Target, a SWIM-type domain-containing protein from Nocardiaceae (possibly a single domain of it): MANEFGVTAWGRAWLRTVERTAASGPNPSLPTARTLARNGSVEFTVVSSGTVVAEVSTKAKTSSVTISVPLWTKSEIAAVKSLLRSAGKANRSVSTGELPDSIVTELQARNTAVAVDLSECTASCDCSGRRSPCVHHLAAIYALAGRIDEEPALAVTLRSAPVKAGKKSTSTDSPEWIPVSDIDIRSFYGD

Starting antibody Fv: VH: EVQLVESGAEVKKPGASVKVSCKASGYTFTDYRITWVRQAPGQGLEWMGWIKPKDGITNYAQRLQGRVTMTTDTSTSTAYMELRSLRSDDTAVYYCARRNNLGYHLEDLYFDPWGQGTLVTVSS VL: DIQMTQSPSSLSASVGDRVTITCRASQSINNLLNWYQQKPGKAPKLLISAAFNLQSGVPSRFSGSGSGTDFTLTISSLQPDDFATYYCQQFFRPPTTFGQGTKLEIK

Co-folded model of the target and the binder:
């Protein structure tokens, strides 16, 4: 059986954005894009704070894709933070880096989207292709869905303001606000 | 400490080739790309391309395509940049630099460290 | 390619002055902008990543701000060690490109 993308609700939210490009008729780029994502041709450099930087390699060349993704608003972050905090107290797998799919369902009920439709993102690719979105862009989103299946916390980090490596300049002075991007994937395994 | 040490200055005639080496130490060589950047006298910085030591995949600046070859030797942790068919306007300091990006965070995407630079002078 | 334009091309200032250098991108680059310092005969040194993230060992008088297309490097109180050329660099869209540089001279 071929492996599927979107095996978690987190990854599936992003998978749907690619699949919607075929909603009004076949998208001829999708089979190739899916193959590129499945065969390891997509490498991510950045997946955080509203930015995806990926490189998509074929035998002939590597194309670089950059995607700007809108961040969650203050009210959306508040909803995400509340749900993550509650889930962490009630569910050990959240403490170990897994995020329950039920959080996605609860966010949808609050009109807080995990993924952003492709038309609301800004993307560029250095390929000479004539289609928009190009096959490399679509491959990057397929691969993003798969990467998020493996590490759902990336879906949160992607929509959240940057957390300081050199101190929080993007955070407000609100002492009660804690950025949801404080989740450190590496600490899930090294505790 | 993480270091990149480049080969010494070279003087070449037009039409010749030059091969600059960049020896890495203090980190796992195959985990990071090596980028080459040049700086003509009194000018700014011009990106030339990069190589992934892990698998040898390269990406070159379009105006250098066909004249540049980048390679690595993982057994010696050394990157190489060869520029062929030299012209007088290839006179520059040639830097290697490590692309930092292990954390997937946008604040980790930069060049650090840089080699000390290799002056290549092309004169008739 | 994304054009990076720095202003001014050169600047003279006195020790203690507040210095501001700007960098403009030809299209949005989000926060993927770095600042480097280069002293004569030396390789560039990273000061700031992601528009505002100060690197370890860089004095706190340096700061960065901006997003999208307009970015600023600020030195709050200029010191003699700050005499150098400063470059911005975008990493949003390949190929990575640098500004043309701003030469800072101490009066």
């Amino acid at each position: 059986m071929a492996n599927e993308f979107g095996v978690t609700a987190w990854g599936r939210a992003w998978l749907r954005t690619v699949e919607r490009t075929a909603a009004s008729g076949p998208n001829p780029s999708l089979p190739t894009a899916r193959t590129l994502a499945r065969n390891g041709s997509v490498e991510f450099t950045v997946v955080s704070s509203g930015t995806v930087v990926a490189e998509v390699s074929t035998k002939a060349k590597t194309s670089s894709v950059t995607i700007s993704v809108p961040l969650w608003t203050k009210s959306e972050i508040a909803a995400v933070k509340s749900l993550l905090r509650s889930a962490g107290k009630a569910n050990r797998s959240v403490s170990t880096g897994e995020l329950p799919d039920s959080i996605v369902t609860e966010l949808q009920a609050r009109n807080t989207a995990v993924a952003v439709d492709l038309s609301e993102c800004t993307a560029s690719c250095d390929c000479s292709g004539r289609r928009s979105p190009c096959v490399h862009h679509l491959a990057a989103i397929y691969a993003l869905a798969g990467r998020i299946d493996e590490e759902p916390a990336l879906a949160v980090t992607l929509r959240s303001a940057p957390v300081k490596a050199g101190k929080k300049s993007t955070s407000t002075d609100s002492p009660e606000w804690i950025p949801v991007s404080d989740i450190d994937i590496r600490s899930f395994y090294g505790d | 400490e993480v270091q990149l040490v480049e080969s010494g200055a070279e003087v070449k005639k037009p039409g010749a080739s030059v091969k600059v080496s960049c020896k890495a130490s203090g980190y796992t060589f195959t985990d990071y790309r090596i980028t080459w950047v040049r700086q003509a006298p009194g000018q700014g910085l011009e990106w030339m391309g990069w190589i992934k030591p892990k698998d040898g995949i390269t990406n070159y600046a379009q105006r250098l395509q066909g004249r540049v070859t980048m390679t690595t030797d993982t057994s010696t942790s050394t990157a190489y940049m060869e520029l062929r068919s030299l012209r007088s306007d290839d006179t520059a300091v040639y830097y290697c630099a490590r692309r930092n990006n292990l954390g997937y965070h946008l604040e980790d995407l930069y060049f650090d460290p840089w080699g000390q630079g290799t002056l290549v002078t092309v004169s008739s | 390619d994304i054009q990076m334009t720095q202003s001014p091309s050169s600047l003279s200032a006195s020790v203690g002055d507040r210095v501001t250098i700007t960098c403009r991108a030809s299209q949005s680059i989000n926060n993927l902008l770095n600042w480097y310092q280069q002293k004569p005969g030396k390789a560039p040194k990273l000061l700031i990543s992601a528009a505002f993230n100060l690197q370890s060992g860089v004095p706190s008088r340096f700061s960065g701000s901006g997003s999208g297309t307009d970015f600023t490097l600020t030195i709050s109180s200029l010191q003699p060690d700050d005499f150098a050329t400063y470059y911005c660099q975008q990493f949003f869209r390949p190929p990575t490109t640098f500004g043309q540089g701003t030469k800072l001279e101490i009066k």

The site centres on the target's β-strands: E43 to S48, T51, V53, E55, S57, T62, S64, T66, S68 and S124. Around them lie helical R147 and L154 and loop residues including S49, G50, D126, P162, K164 and P175. Numbering is sequential along each chain, and antibody residues are marked VH or VL. All structures and effects here are computed predictions that have not been checked by experiment.

Trial 1 makes VH R33H in CDR-H1. The starting Fv has no reliable placement on the target, so the arginine has no known partner. The predicted effect is negative. The variant cannot be placed either, leaving no contacts to explain the cost of trading a long cation for a compact, mostly neutral ring.

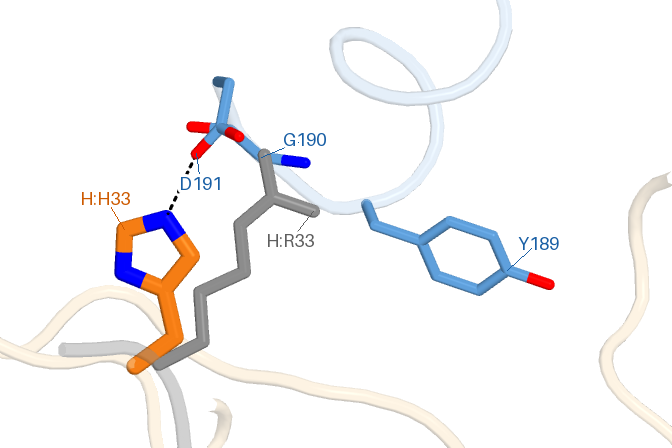
VH R33H near target Y189, G190 and D191, with the old binder laid onto the new pose, the old side chain gray, the new one orange and target residues blue. Throughout, dashed lines are the polar contacts of just the one model drawn; some don't hold up in repeat predictions, and the text doesn't count them.

Trial 2 returns to the start for VL L54I/F92Y, in CDR-L2 and CDR-L3, where neither residue has defined contacts. The pair is predicted to diminish binding. Moving a branch point and adding a ring hydroxyl are conservative changes, but the complex remains uncertain and the cause is unclear.

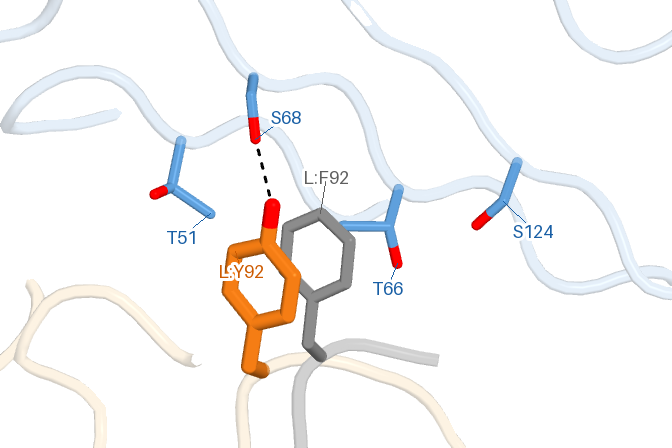
VL F92Y with target T51, T66, S68 and S124.

Trial 3 combines VH L106K in CDR-H3 with VL F92T, replacing hydrophobic residues whose partners are unassigned. The result is a predicted loss, again without a settled pose. Lysine and threonine may offer less nonpolar surface to bury, though their effects cannot be separated.

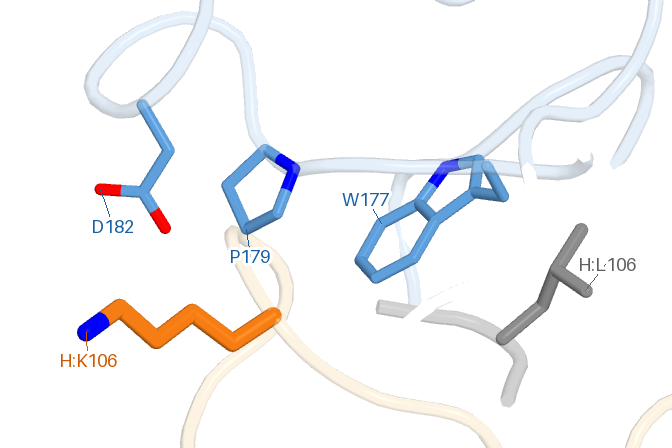
VH L106K near target W177, P179 and D182, with the old binder laid onto the new pose.

Trial 4 tests VH N101T/H105D, both in CDR-H3 and both without established contacts. Predicted binding diminishes. The loop acquires a β-branched residue and a negative charge, but no dependable interface emerges to show which matters.

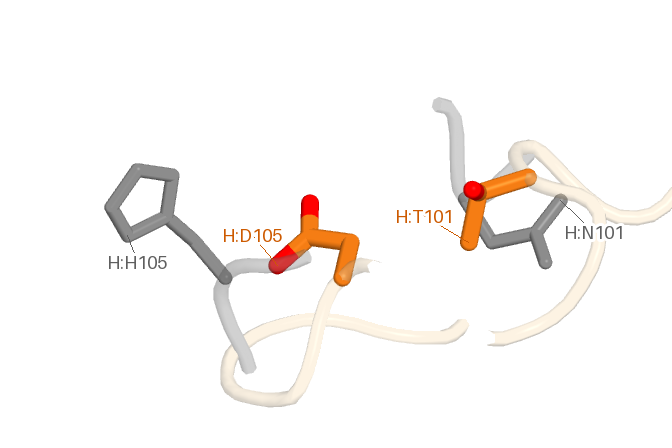
VH N101T/H105D, with the old binder laid onto the new pose and no target residue close enough to draw.

In trial 5, VH L109R replaces a CDR-H3 leucine whose position against the target is unknown. This substitution is predicted to diminish binding, and the docking stays unresolved. A charged group may be a poor replacement for a compact hydrophobic side chain here.

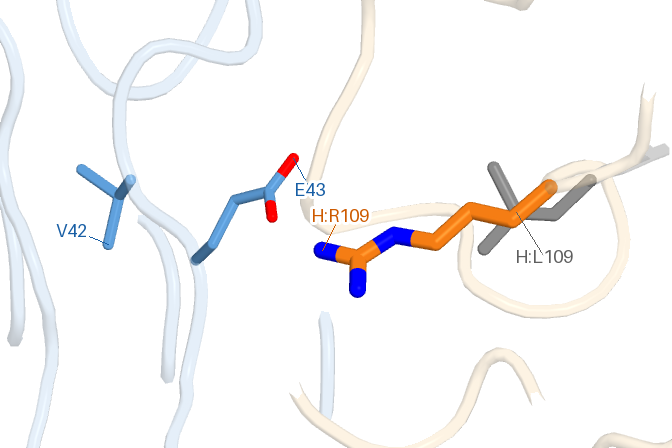
VH L109R near target V42 and E43, with the old binder laid onto the new pose.

Trial 6 pairs VH R33K with VL F52N in CDR-L2. Neither original residue has an identifiable partner. The predicted effect is negative. Lysine keeps the positive charge and asparagine replaces an aromatic ring, but without a trustworthy pose neither can be blamed.

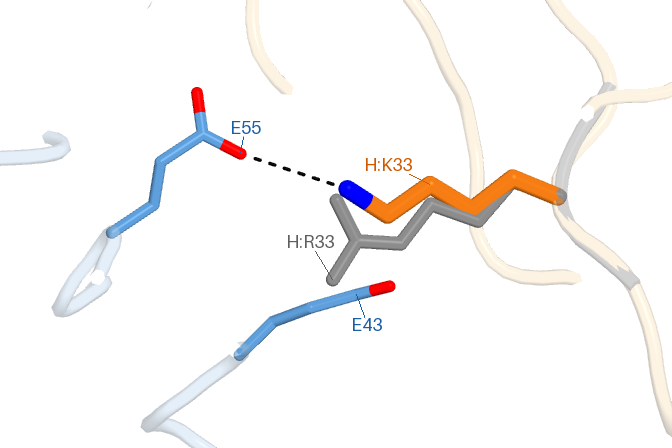
VH R33K near target E43 and E55, with the old binder laid onto the new pose.

Trial 7 makes VL N30V/R93Y, altering polar residues of CDR-L1 and CDR-L3 that have no assigned contacts. A predicted loss follows. Both positions become more hydrophobic, yet the Fv still finds no definite placement, and the reason remains open.

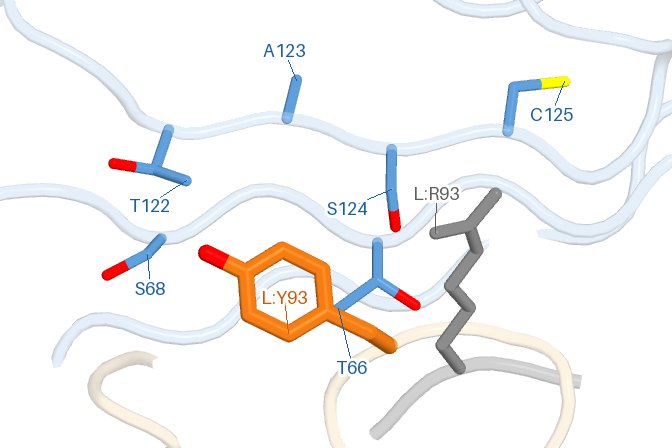
VL R93Y with target T66, S68 and T122 to C125.

Trial 8 applies VH R99G near the start of CDR-H3, where the arginine's partners are undetermined. The substitution is predicted to diminish binding, and the pose remains doubtful. Glycine removes the side chain and loosens the backbone, either of which could be costly.

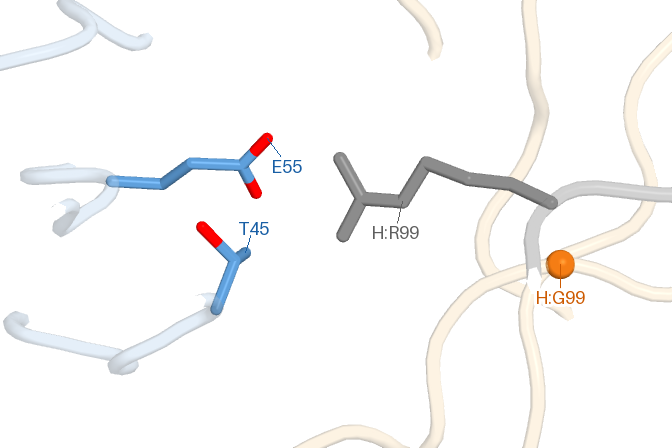
VH R99G with target T45 and E55.

Trial 9 changes the same unplaced arginine with VH R99H. Here too the predicted effect is negative and no clear interface forms. Since histidine and glycine both fall short, arginine's reach or charge may matter.

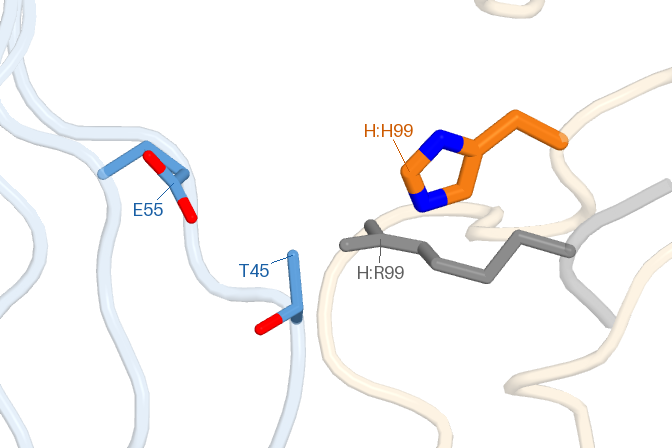
VH R99H with target T45 and E55.

Trial 10 introduces VL N31H/P94A, at CDR-L1 and CDR-L3 positions with no known contacts in the start. The predicted gain is large, and this becomes the best design so far, with both substitutions carried forward. The Fv now has a defined pose, although VL H31 makes no consistent contact and VL A94 only grazes target S64. These contacts do not account for the gain. Removing proline's constraint might let CDR-L3 settle differently, but neither substitution is tested alone.

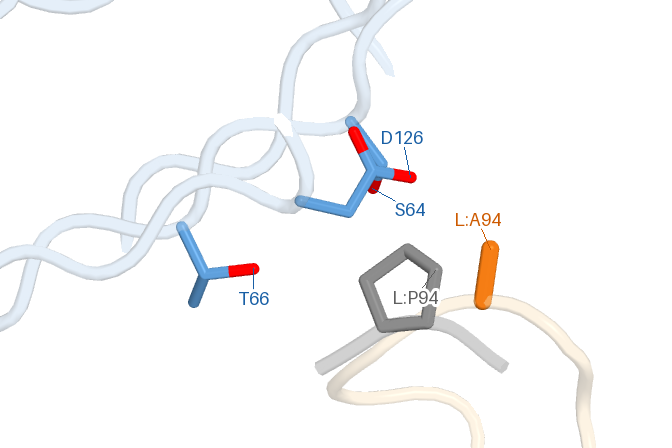
VL P94A with target S64, T66 and D126.

Trial 11 adds VL N30D to that design, in which the asparagine hydrogen-bonds to target T51 and S68. The change is predicted to diminish binding sharply, and the defined pose disappears. Aspartate has nearly the same shape, but it lacks the amide's hydrogen-bond donor and carries a charge that is costly to bury. This hydroxyl-bearing patch probably prefers a neutral group that can both donate and accept.

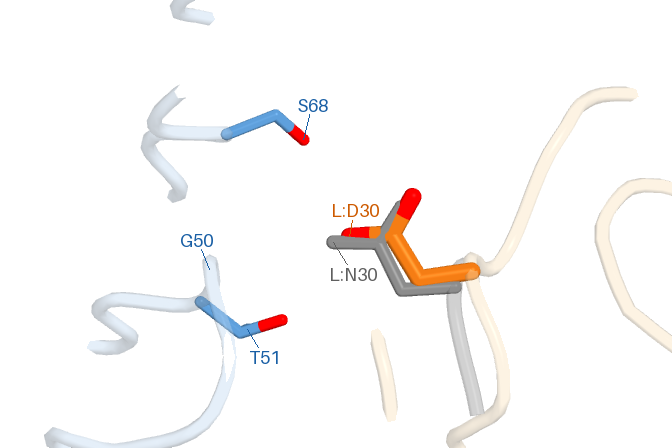
VL N30D with target G50, T51 and S68, the variant laid onto the earlier design's pose.

Trial 12 makes VH N101T/Y104P. In the best design so far, VH N101 rests against target T45 and hydrogen-bonds to its backbone. VH Y104 packs against target F44 and forms a main-chain hydrogen bond with target V47. The predicted loss is large, and the variant has no reliable placement. Threonine may not reach as asparagine does, while proline removes both the aromatic ring and the backbone NH and restricts the loop's shape. Either could disturb the fit along the target strand.

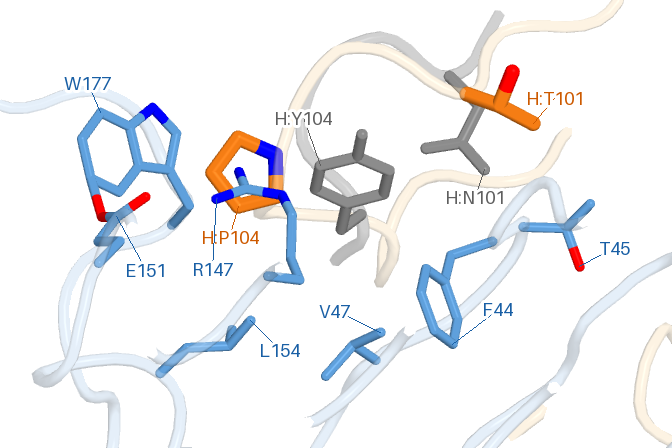
VH N101T/Y104P with target F44, T45, V47, R147, E151, L154 and W177.

Trial 13 tests VH Y104P/E107T. The tyrosine has the contacts just described, whereas the glutamate has no persistent target partner. The predicted effect is strongly negative, and the pose is again lost. Proline is the likelier cause, being common to this trial and trial 12, though it is never isolated and the glutamate could help shape the loop.

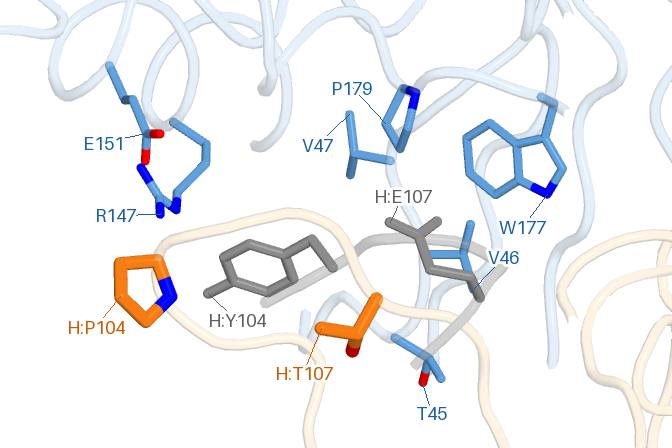
VH Y104P/E107T with target T45, V46, V47, R147, E151, W177 and P179, the variant laid onto the earlier design's pose.

Trial 14 applies VH R33H to the design carrying VL N31H/P94A, where the arginine forms salt bridges with target E43 and E55. The substitution is predicted to boost binding and is kept. VH H33 hydrogen-bonds to target E43, and the pose shifts. VH R99 now forms a salt bridge with target E55, and VH W50 packs against target E55 and T62. Meanwhile, VH Y104 gives up its contacts with target F44 and V47, and VH L106 loses a backbone hydrogen bond to target S48. The smaller histidine plausibly makes room for its neighbours to engage the glutamate. The same substitution gives a predicted loss in trial 1, so its value appears to depend on the VL changes already being present.

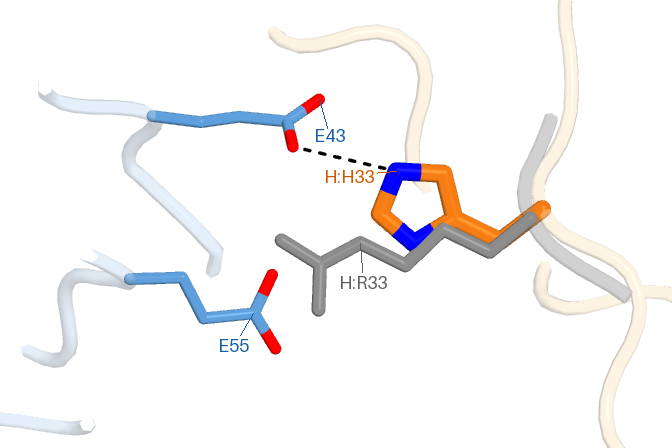
VH R33H with target E43 and E55, the old binder laid onto the new pose.

The best design overall carries VH R33H and VL N31H/P94A, with a confidently modelled interface and a large predicted gain over the start: VH: EVQLVESGAEVKKPGASVKVSCKASGYTFTDYHITWVRQAPGQGLEWMGWIKPKDGITNYAQRLQGRVTMTTDTSTSTAYMELRSLRSDDTAVYYCARRNNLGYHLEDLYFDPWGQGTLVTVSS VL: DIQMTQSPSSLSASVGDRVTITCRASQSINHLLNWYQQKPGKAPKLLISAAFNLQSGVPSRFSGSGSGTDFTLTISSLQPDDFATYYCQQFFRAPTTFGQGTKLEIK

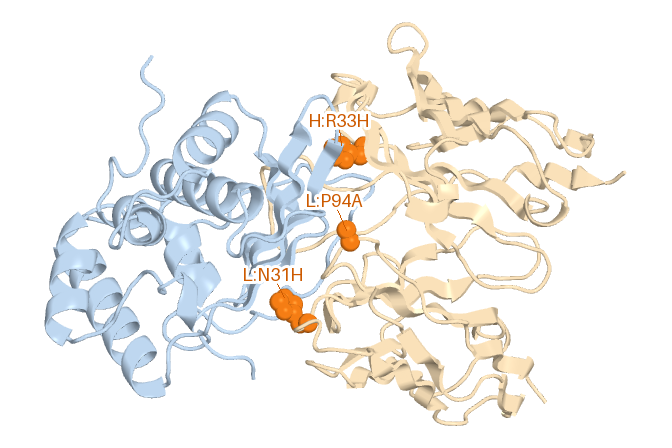
The final complex, with the target pale blue, the binder pale orange and side chains that differ from the start as orange spheres.

The predictions favor a binder that combines hydrophobic packing with backbone pairing along target F44 to V47. VH L106 lies along that stretch, reaches target L154 and makes a main-chain hydrogen bond with target V47. VH L109 covers target T45, while VL L32 and F91 meet target V46. Nearby, the backbone of VH G103 hydrogen-bonds to target R147, and VH Y104 packs against target P175. These positions appear to suit nonpolar side chains on a CDR-H3 backbone free to follow the strand.

At the target's acidic patch, the favored arrangement has VH K52 and R99 forming salt bridges with target E43 and E55, respectively. A compact hydrogen-bonding residue at VH 33 and the broad ring of VH W50 complete it. Across the sheet, target T51 and S68 favor a neutral amide at VL 30. Aromatic VL F92 packs against target T51 and T66, and VL R93 against target S124. The rings of VL H31 and F52 rest on target P162, with the latter also reaching target K164. VL H31 and A94 are best retained together, since their contributions are unresolved.

The clearest changes to avoid, by these predictions, are aspartate at VL 30 and combinations that put proline at VH 104. Removing the arginine at VH 99, or making VH 106, VH 109, VL 52 or VL 92 more polar, also looks unfavorable. That evidence is weaker, because it comes from designs without a defined pose and often from paired substitutions.